User: A tyrosine on one of the target's helices lies between the heavy and light chains of this antibody Fv. What surrounds it?

The target is ferric uptake regulation protein from Alphaproteobacteria: MARTIQTAGTGLPAGVETLLDQAAAVCLARAVRLTEIRRLVLGLVLAADRPLGAYDLLEQIRATRGRPVAPPTVYRALDFLMEQGLIHKIERLSAFAGCRHMLESGHACHGHVHAAQFLICGKCGRVTELDDPHILKALLEVTRARGFSVRQTTIEAEGLCAACA

The starting antibody is: VH: EVQLQQSGAELVRPGASVKLSCTTSGFILFYAYIHWVKQRPEQGLEWIGRLYLLLNSTKYDPKFQGKATITVDTSSNTAYLHLSSLTSEDTAVYYCDGFKQSRMDHYWGPGTSVTVSS VL: DIVMTQSPSSLTVTTGEKVTMTCKSSQSFSYDDDSASDLTWYQQKPGQSPKLLIYWLSYRASGVPDRFTGSGSGTDFTLSISGVQAEDLAVYYCQNLGTLPHTFGAGTKLELK

A model of the two together, with the target as the first chain:
Amino acid sequence: MARTIQTAGTGLPAGVETLLDQAAAVCLARAVRLTEIRRLVLGLVLAADRPLGAYDLLEQIRATRGRPVAPPTVYRALDFLMEQGLIHKIERLSAFAGCRHMLESGHACHGHVHAAQFLICGKCGRVTELDDPHILKALLEVTRARGFSVRQTTIEAEGLCAACA
Amino acid sequence: EVQLQQSGAELVRPGASVKLSCTTSGFILFYAYIHWVKQRPEQGLEWIGRLYLLLNSTKYDPKFQGKATITVDTSSNTAYLHLSSLTSEDTAVYYCDGFKQSRMDHYWGPGTSVTVSS
Amino acid sequence: DIVMTQSPSSLTVTTGEKVTMTCKSSQSFSYDDDSASDLTWYQQKPGQSPKLLIYWLSYRASGVPDRFTGSGSGTDFTLSISGVQAEDLAVYYCQNLGTLPHTFGAGTKLELK
């Protein structure tokens, strides 16, 4: 269901608006700008109960603003948000999820190894994000033994969730 | 590697129905747009409609309303095109086209030939 | 419904020539700045499925040679091929992906002498 922007904010749930204010503060501290469209894209991603693709965002932006944006505008906003560590790309889904750890804890996803860990149900599309330190530790142990310095990692596992098993 | 496999050629009688399949691999079907496209012999492409399962959204060109129905079985990663009340005008090759949003790629199936003949 | 009108219906040219074909939409489906309209071009060679050539008006798909150029604004769109080659023999289709229904043009057939 699309949501309409009716106020100075994005018209999103109050909890999402708080996260967006925190994201704007992070961007300001980095001397970059969370522009209106960047804020809206991030808000839609954070408000969704599942990862969203770029064309999902195009449709929701049109519904929310009452007028469309060009497809490259959404892709550029997504690129910016990924660069800032505010969202993660889930390659198997061609979709994006918010970096909740960064926004809720005050820690940026950038600047340290954050092993975004996703379990993807191939049947229903449900995505579970993990933040399991044992998985990251195992990866770092194996890669360090080979002399490889990990900068970023994403772990995607496709299978069946409990409801679809 | 993304692959779309389509069901084999169909020879059917007027008035019958047919169900064409498009089996995907390399896609999580739940997050993909699947389009169906018709091409009559020596003619152009006609967009029939598309399915997007994440939003439970199926859209059709109005001229295919009542003729075509797009469905999906996620357990088999297969999308279907149902064609009803077949006439000679339905004789065509039918393509499925999988659209992955983040790559801006259209992955076309090889097409299924449907021949409606008395 | 938006109608996509392609012209000419066919072209006969020699290798090395520049060709231009057009696609016109019956209504605008773009933004105040039309430079990135969701207008798509496909190439279909004989006996093959269509292949994506140009997306978002002017962006070449992966592996598409530089000789293919998409352009346009408003309701008028153009595909140009600078220095046509033998392998460019095909029918070219435009498609609207910016609004529903996602109609195709009727195609422009490129033939070589």

Reply: That is Y55, met by CDR-H1, H3, L1 and L2. Acidic D56 and a loop carrying R67 and P68 lie nearby. All structures and binding outcomes here come from computation, not experiment. Antibody residues take H: or L:, target residues have no prefix, and numbering is sequential along each chain.

User: Taking the starting design as the reference, describe the predicted effect of L:G98Y.

Reply: Improvement. Glycine makes no steady contact from CDR-L3, whereas tyrosine rests against P68 and hydrogen-bonds to R62 through its backbone. CDR-L1 also gains backbone bonds to R67 and P68, so the ring may help seat that loop. This mutant becomes the reference.

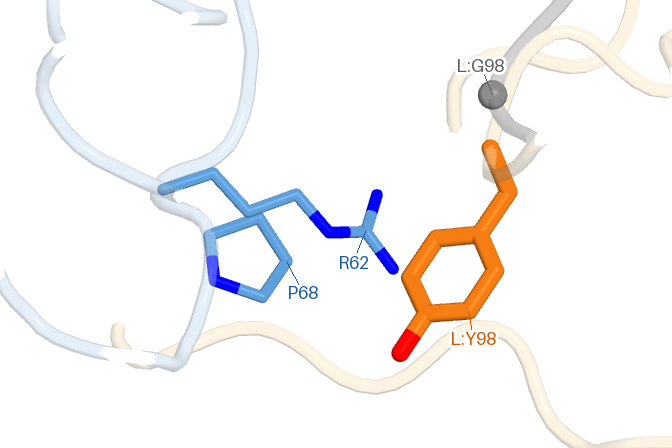
L:G98Y beside R62 and P68, with the old side chain gray, the new one orange and target residues blue. Throughout, dashed lines are the polar contacts of just the one model drawn; the text goes by what most predictions agree on, which may be fewer bonds.

User: H:Y31W, H:F99I, L:A36T and L:W56L: good idea or bad idea for binding?

Reply: Bad idea; predicted binding drops. H:W31 adds contact with A95 and V127, and L:T36 still touches P72. But H:I99 leaves Y55, and L:L56 keeps only P71, losing P72, Y75 and the hydrogen bond to Y55. Removing two aromatic rings around Y55 is a plausible cause.

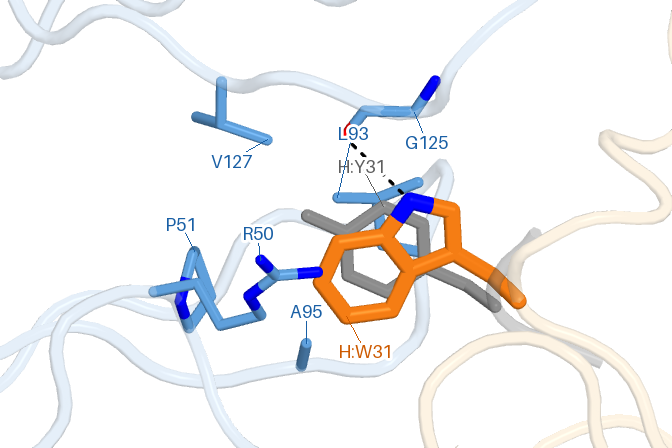
H:Y31W near P51, L93, A95, G125 and V127.

User: With H:M104Y, L:D32Q and L:T99Q, does the antibody hold on as well as before?

Reply: Yes, about as well, by prediction. In CDR-L1, L:Q32 trades salt bridges with R65 and R67 for hydrogen bonds and keeps the backbone bond to P68, so the charge may be dispensable. H:Y104 touches Y55 as methionine does, and L:Q99 still only grazes R62. The reference stays.

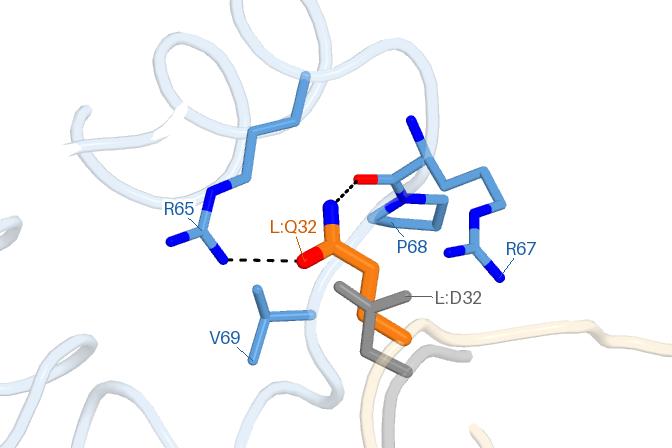
L:D32Q with R65, R67, P68 and V69.

User: Are H:I28T, H:F30H, H:L54K and H:Q101H predicted to strengthen or weaken binding?

Reply: To weaken it greatly, with no reliable binding pose to inspect. In the reference, H:I28 covers L93, H:F30 and H:L54 lie against R50, and H:Q101 bonds to the backbone from A54 to D56. Making three hydrophobic side chains polar could be costly, especially with lysine near R50.

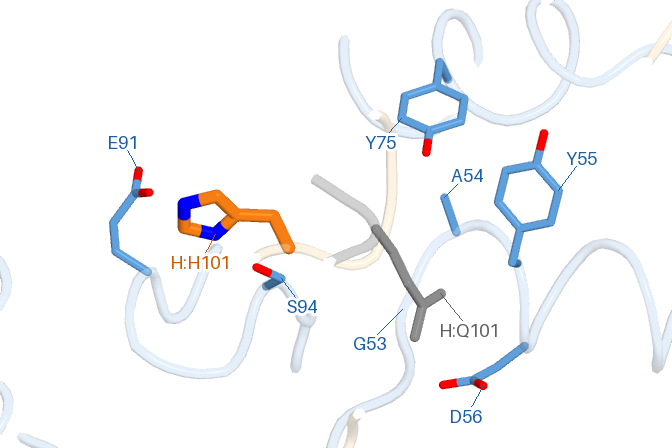
H:Q101H laid onto the reference pose, near A54, Y55, D56 and Y75.

User: With H:Y31F, L:Y31F, L:D38P and L:T99S, is binding tightened or loosened?

Reply: Much loosened, the prediction suggests, and the pose is again uncertain. Both tyrosines lose their hydroxyls, including the one that may bond H:Y31 to the G125 backbone. Proline cannot reproduce the L:D38 hydrogen bond to Y55 and may distort CDR-L1. L:T99 has little contact to lose.

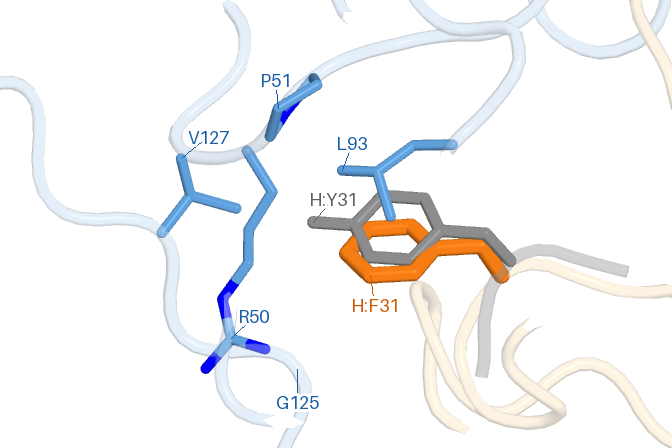
H:Y31F near P51, L93 and G125.

User: What is predicted for H:L55I, H:Q101T and L:S30P?

Reply: Decline. In CDR-H3, the shorter H:T101 still touches Y55 but loses the backbone bonds from A54 to D56. L:P30 gives up a hydrogen bond to R67, while H:I55 remains peripheral. H:Y33 and H:Y52 also lose their bonds to D56, so the cost may be spread across several polar contacts.

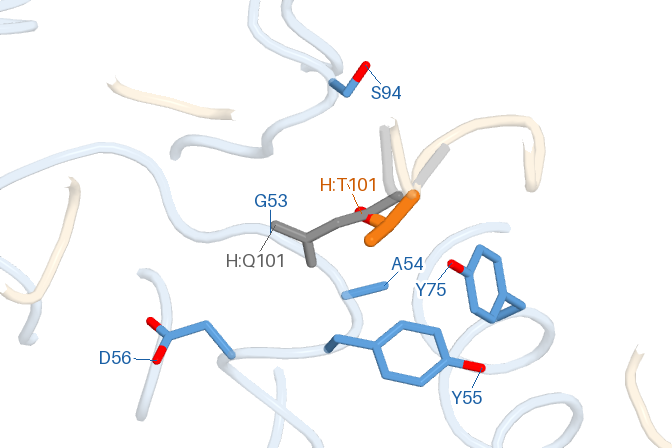
H:Q101T with A54, Y55, D56 and Y75.

User: Is combining H:Y33M, H:F99W, L:W56T and L:Y98L a good idea?

Reply: No; predicted binding falls sharply, and no trustworthy pose emerges. The mutations remove rings touching Y55, P68 and the P71–P72 pair, while enlarging H:F99 beside Y55. The aromatic enclosure is probably disrupted, though no single mutation can be blamed.

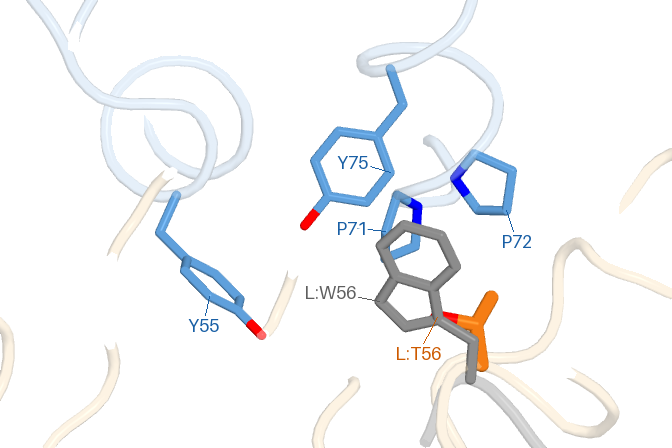
L:W56T near Y55, P71, P72 and Y75.

User: Does the mutant with H:Y52W, H:K100R and H:Q101D hold on as well?

Reply: Yes, and even better in the model, so it becomes the reference. In CDR-H2, H:W52 exchanges a bond to D56 for packing against Y55 and E59, while H:Y33 and H:L54 gain contact with D56. H:R100 only brushes E91 to S94. H:D101 loses glutamine's backbone bonds, so these are evidently not essential. The contacts do not clearly explain the gain.

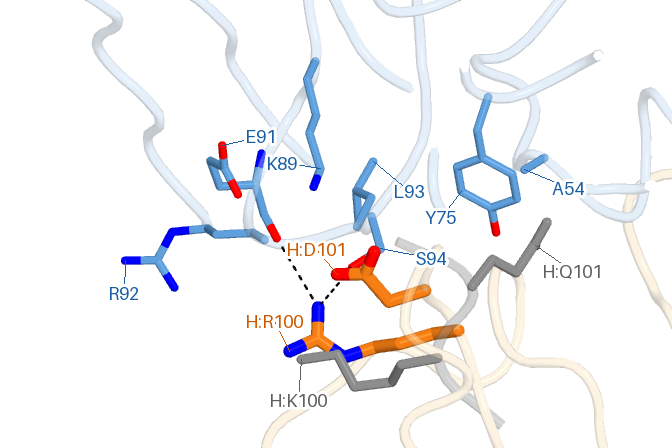
H:Q101D and H:K100R near Y75, K89, E91 and S94.

User: Should H:D101E, L:D33A and L:A36L strengthen or weaken binding?

Reply: They are predicted to weaken it greatly. H:E101 gains a salt bridge with K89, and L:L36 meets P72. However, L:A33 loses hydrogen bonds to A70 and T73, the L:D32 backbone bond to P68 disappears, and H:R50 parts from E59. A loosened CDR-L1 may outweigh the new charge pair.

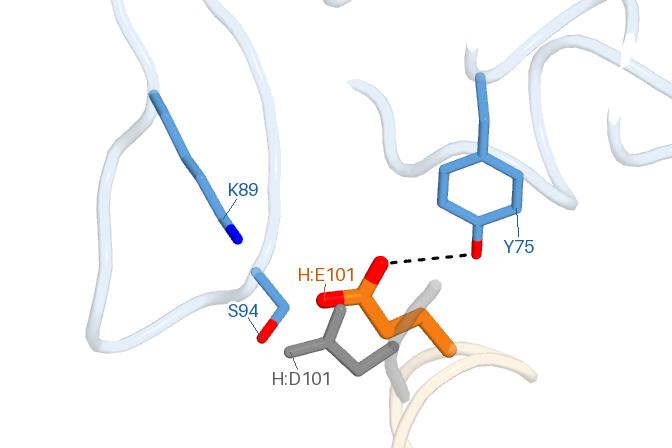
H:D101E with Y75, K89 and S94.

User: Do H:W52Y, H:L55R, H:D101Q and L:L57A tighten or loosen binding?

Reply: They tighten it, going by the prediction. The restored H:Y52 bonds to D56, and the restored H:Q101 to the backbone of Y55 and D56. In CDR-H2, H:R55 adds a salt bridge to D56 that leucine cannot make, plausibly suiting this acidic patch. Position L:57 makes no steady contact either way. All four carry into the new reference.

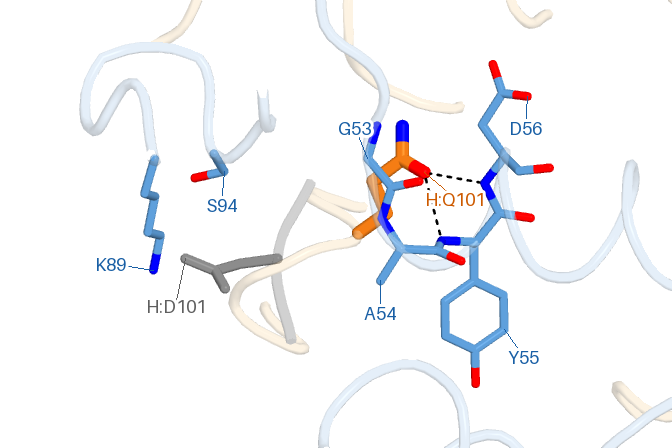
H:D101Q with G53, A54, Y55 and D56.

User: Give a verdict on the prediction on L:D33E, L:W56F and L:Y98Q.

Reply: Decline, and a steep one. L:F56 keeps tryptophan's packing but lacks the ring NH to bond with Y55. L:E33 loses A70 and T73 despite keeping its charge, suggesting that length matters. L:Q98 loses the bond to R62, and L:D32 again loses its backbone bond to P68.

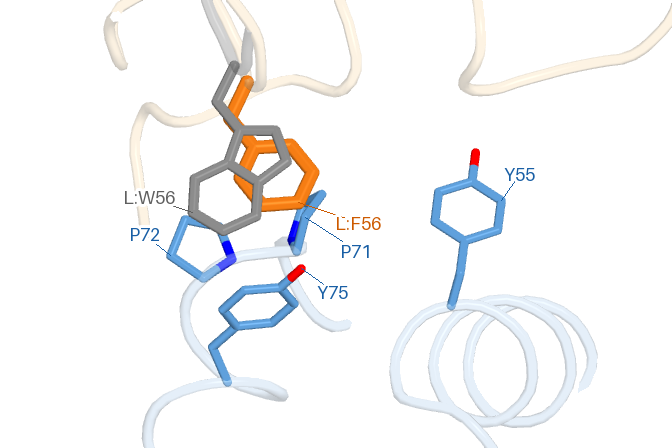
L:W56F with Y55, P71, P72 and Y75.

User: Good or bad for binding: H:Y31W, L:Y31N and L:D32E?

Reply: Bad; predicted affinity drops a long way. H:W31 reaches V127 but loses G125. The small L:N31 keeps only A70 of the stretch from R67 to A70. L:E32 retains both salt bridges but not the backbone bond to P68, hinting that close fit matters more than charge here.

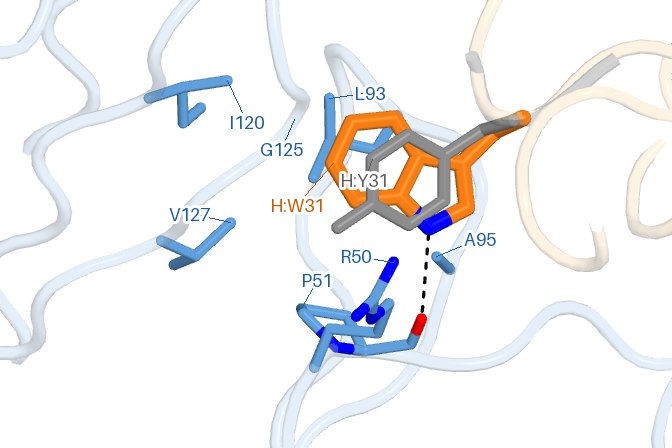
H:Y31W near P51, L93, A95, G125 and V127.

User: Does H:F30W hold the target as well as the reference?

Reply: Yes, predicted binding is about the same. In CDR-H1, tryptophan leaves R50, keeps C124 and G125, and bonds to the backbone of K123 and C124. H:R103 loses a bond to S94. Gains and losses seem to cancel, and the reference stays.

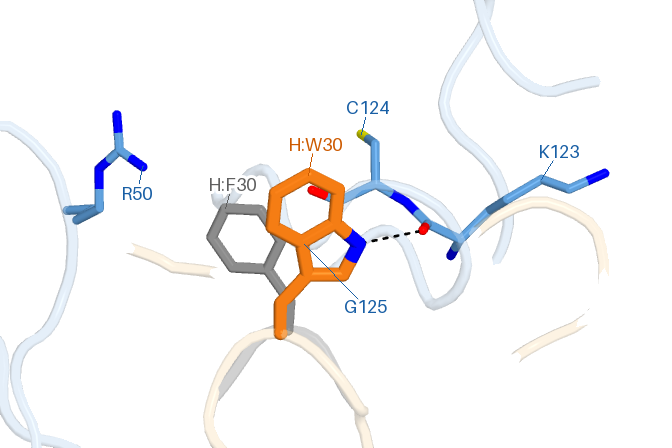
H:F30W with R50, K123, C124 and G125.

User: Are H:Y33V, H:Y52A, L:S35G and L:D38E expected to strengthen or weaken binding?

Reply: To weaken it. H:V33 and H:A52 lose the tyrosines' contacts with Y55, D56 and E59, probably because they are too short. L:E38 swaps its bond to Y55 for a salt bridge with R62, and L:G35 changes only glancing contacts.

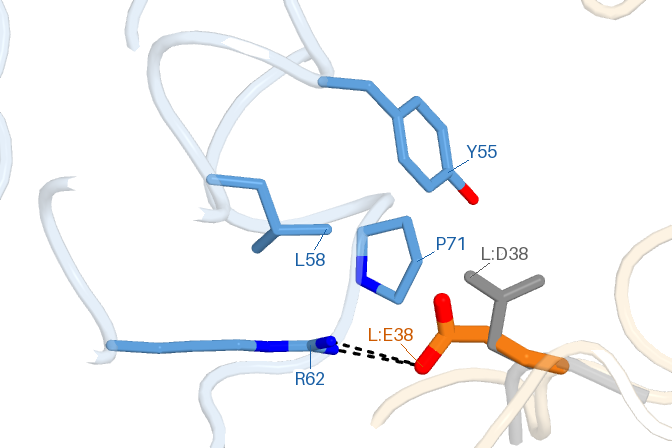
L:D38E with Y55, R62 and P71.

User: Which design comes out best, and what does this target want?

Reply: The best carries L:G98Y, H:L55R, H:K100R and L:L57A. It is predicted to bind far better than the start, with a confidently modelled interface.

Its sequence is: VH: EVQLQQSGAELVRPGASVKLSCTTSGFILFYAYIHWVKQRPEQGLEWIGRLYLLRNSTKYDPKFQGKATITVDTSSNTAYLHLSSLTSEDTAVYYCDGFRQSRMDHYWGPGTSVTVSS VL: DIVMTQSPSSLTVTTGEKVTMTCKSSQSFSYDDDSASDLTWYQQKPGQSPKLLIYWASYRASGVPDRFTGSGSGTDFTLSISGVQAEDLAVYYCQNLYTLPHTFGAGTKLELK

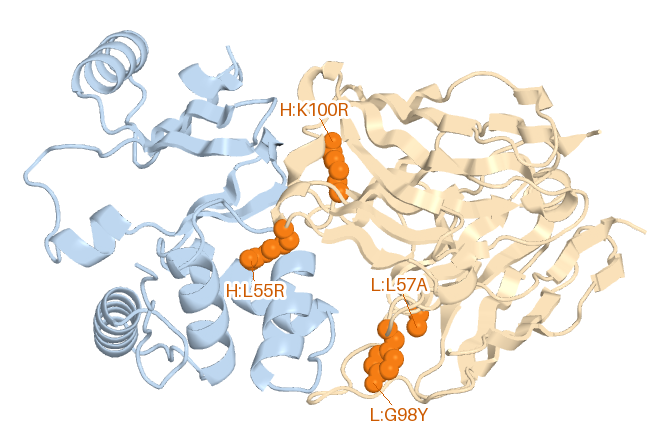
The final complex, with the target pale blue, the antibody pale orange and side chains that differ from the start as orange spheres.

The predictions favor enclosing Y55 with aromatics at H:33, H:99 and L:56, with L:W56 and L:D38 supplying hydrogen bonds. The acidic D56 and E59 suit an aromatic at H:52 and arginines at H:50 and H:55, while H:I28, H:F30 and H:Y31 cover L93 and G125. The stretch from R62 to T73 favors tyrosines at L:31 and L:98, a short aspartate at L:33 and an intact backbone bond from L:32 to P68.

Tryptophan at H:30 is tolerated, as is glutamine at L:32 in combination. The predictions disfavor shrinking the contact aromatics, putting proline in CDR-L1, and gaining salt bridges at the expense of existing hydrogen bonds. Only L:G98Y and H:F30W appear alone, so the other preferences are inferences from grouped mutations.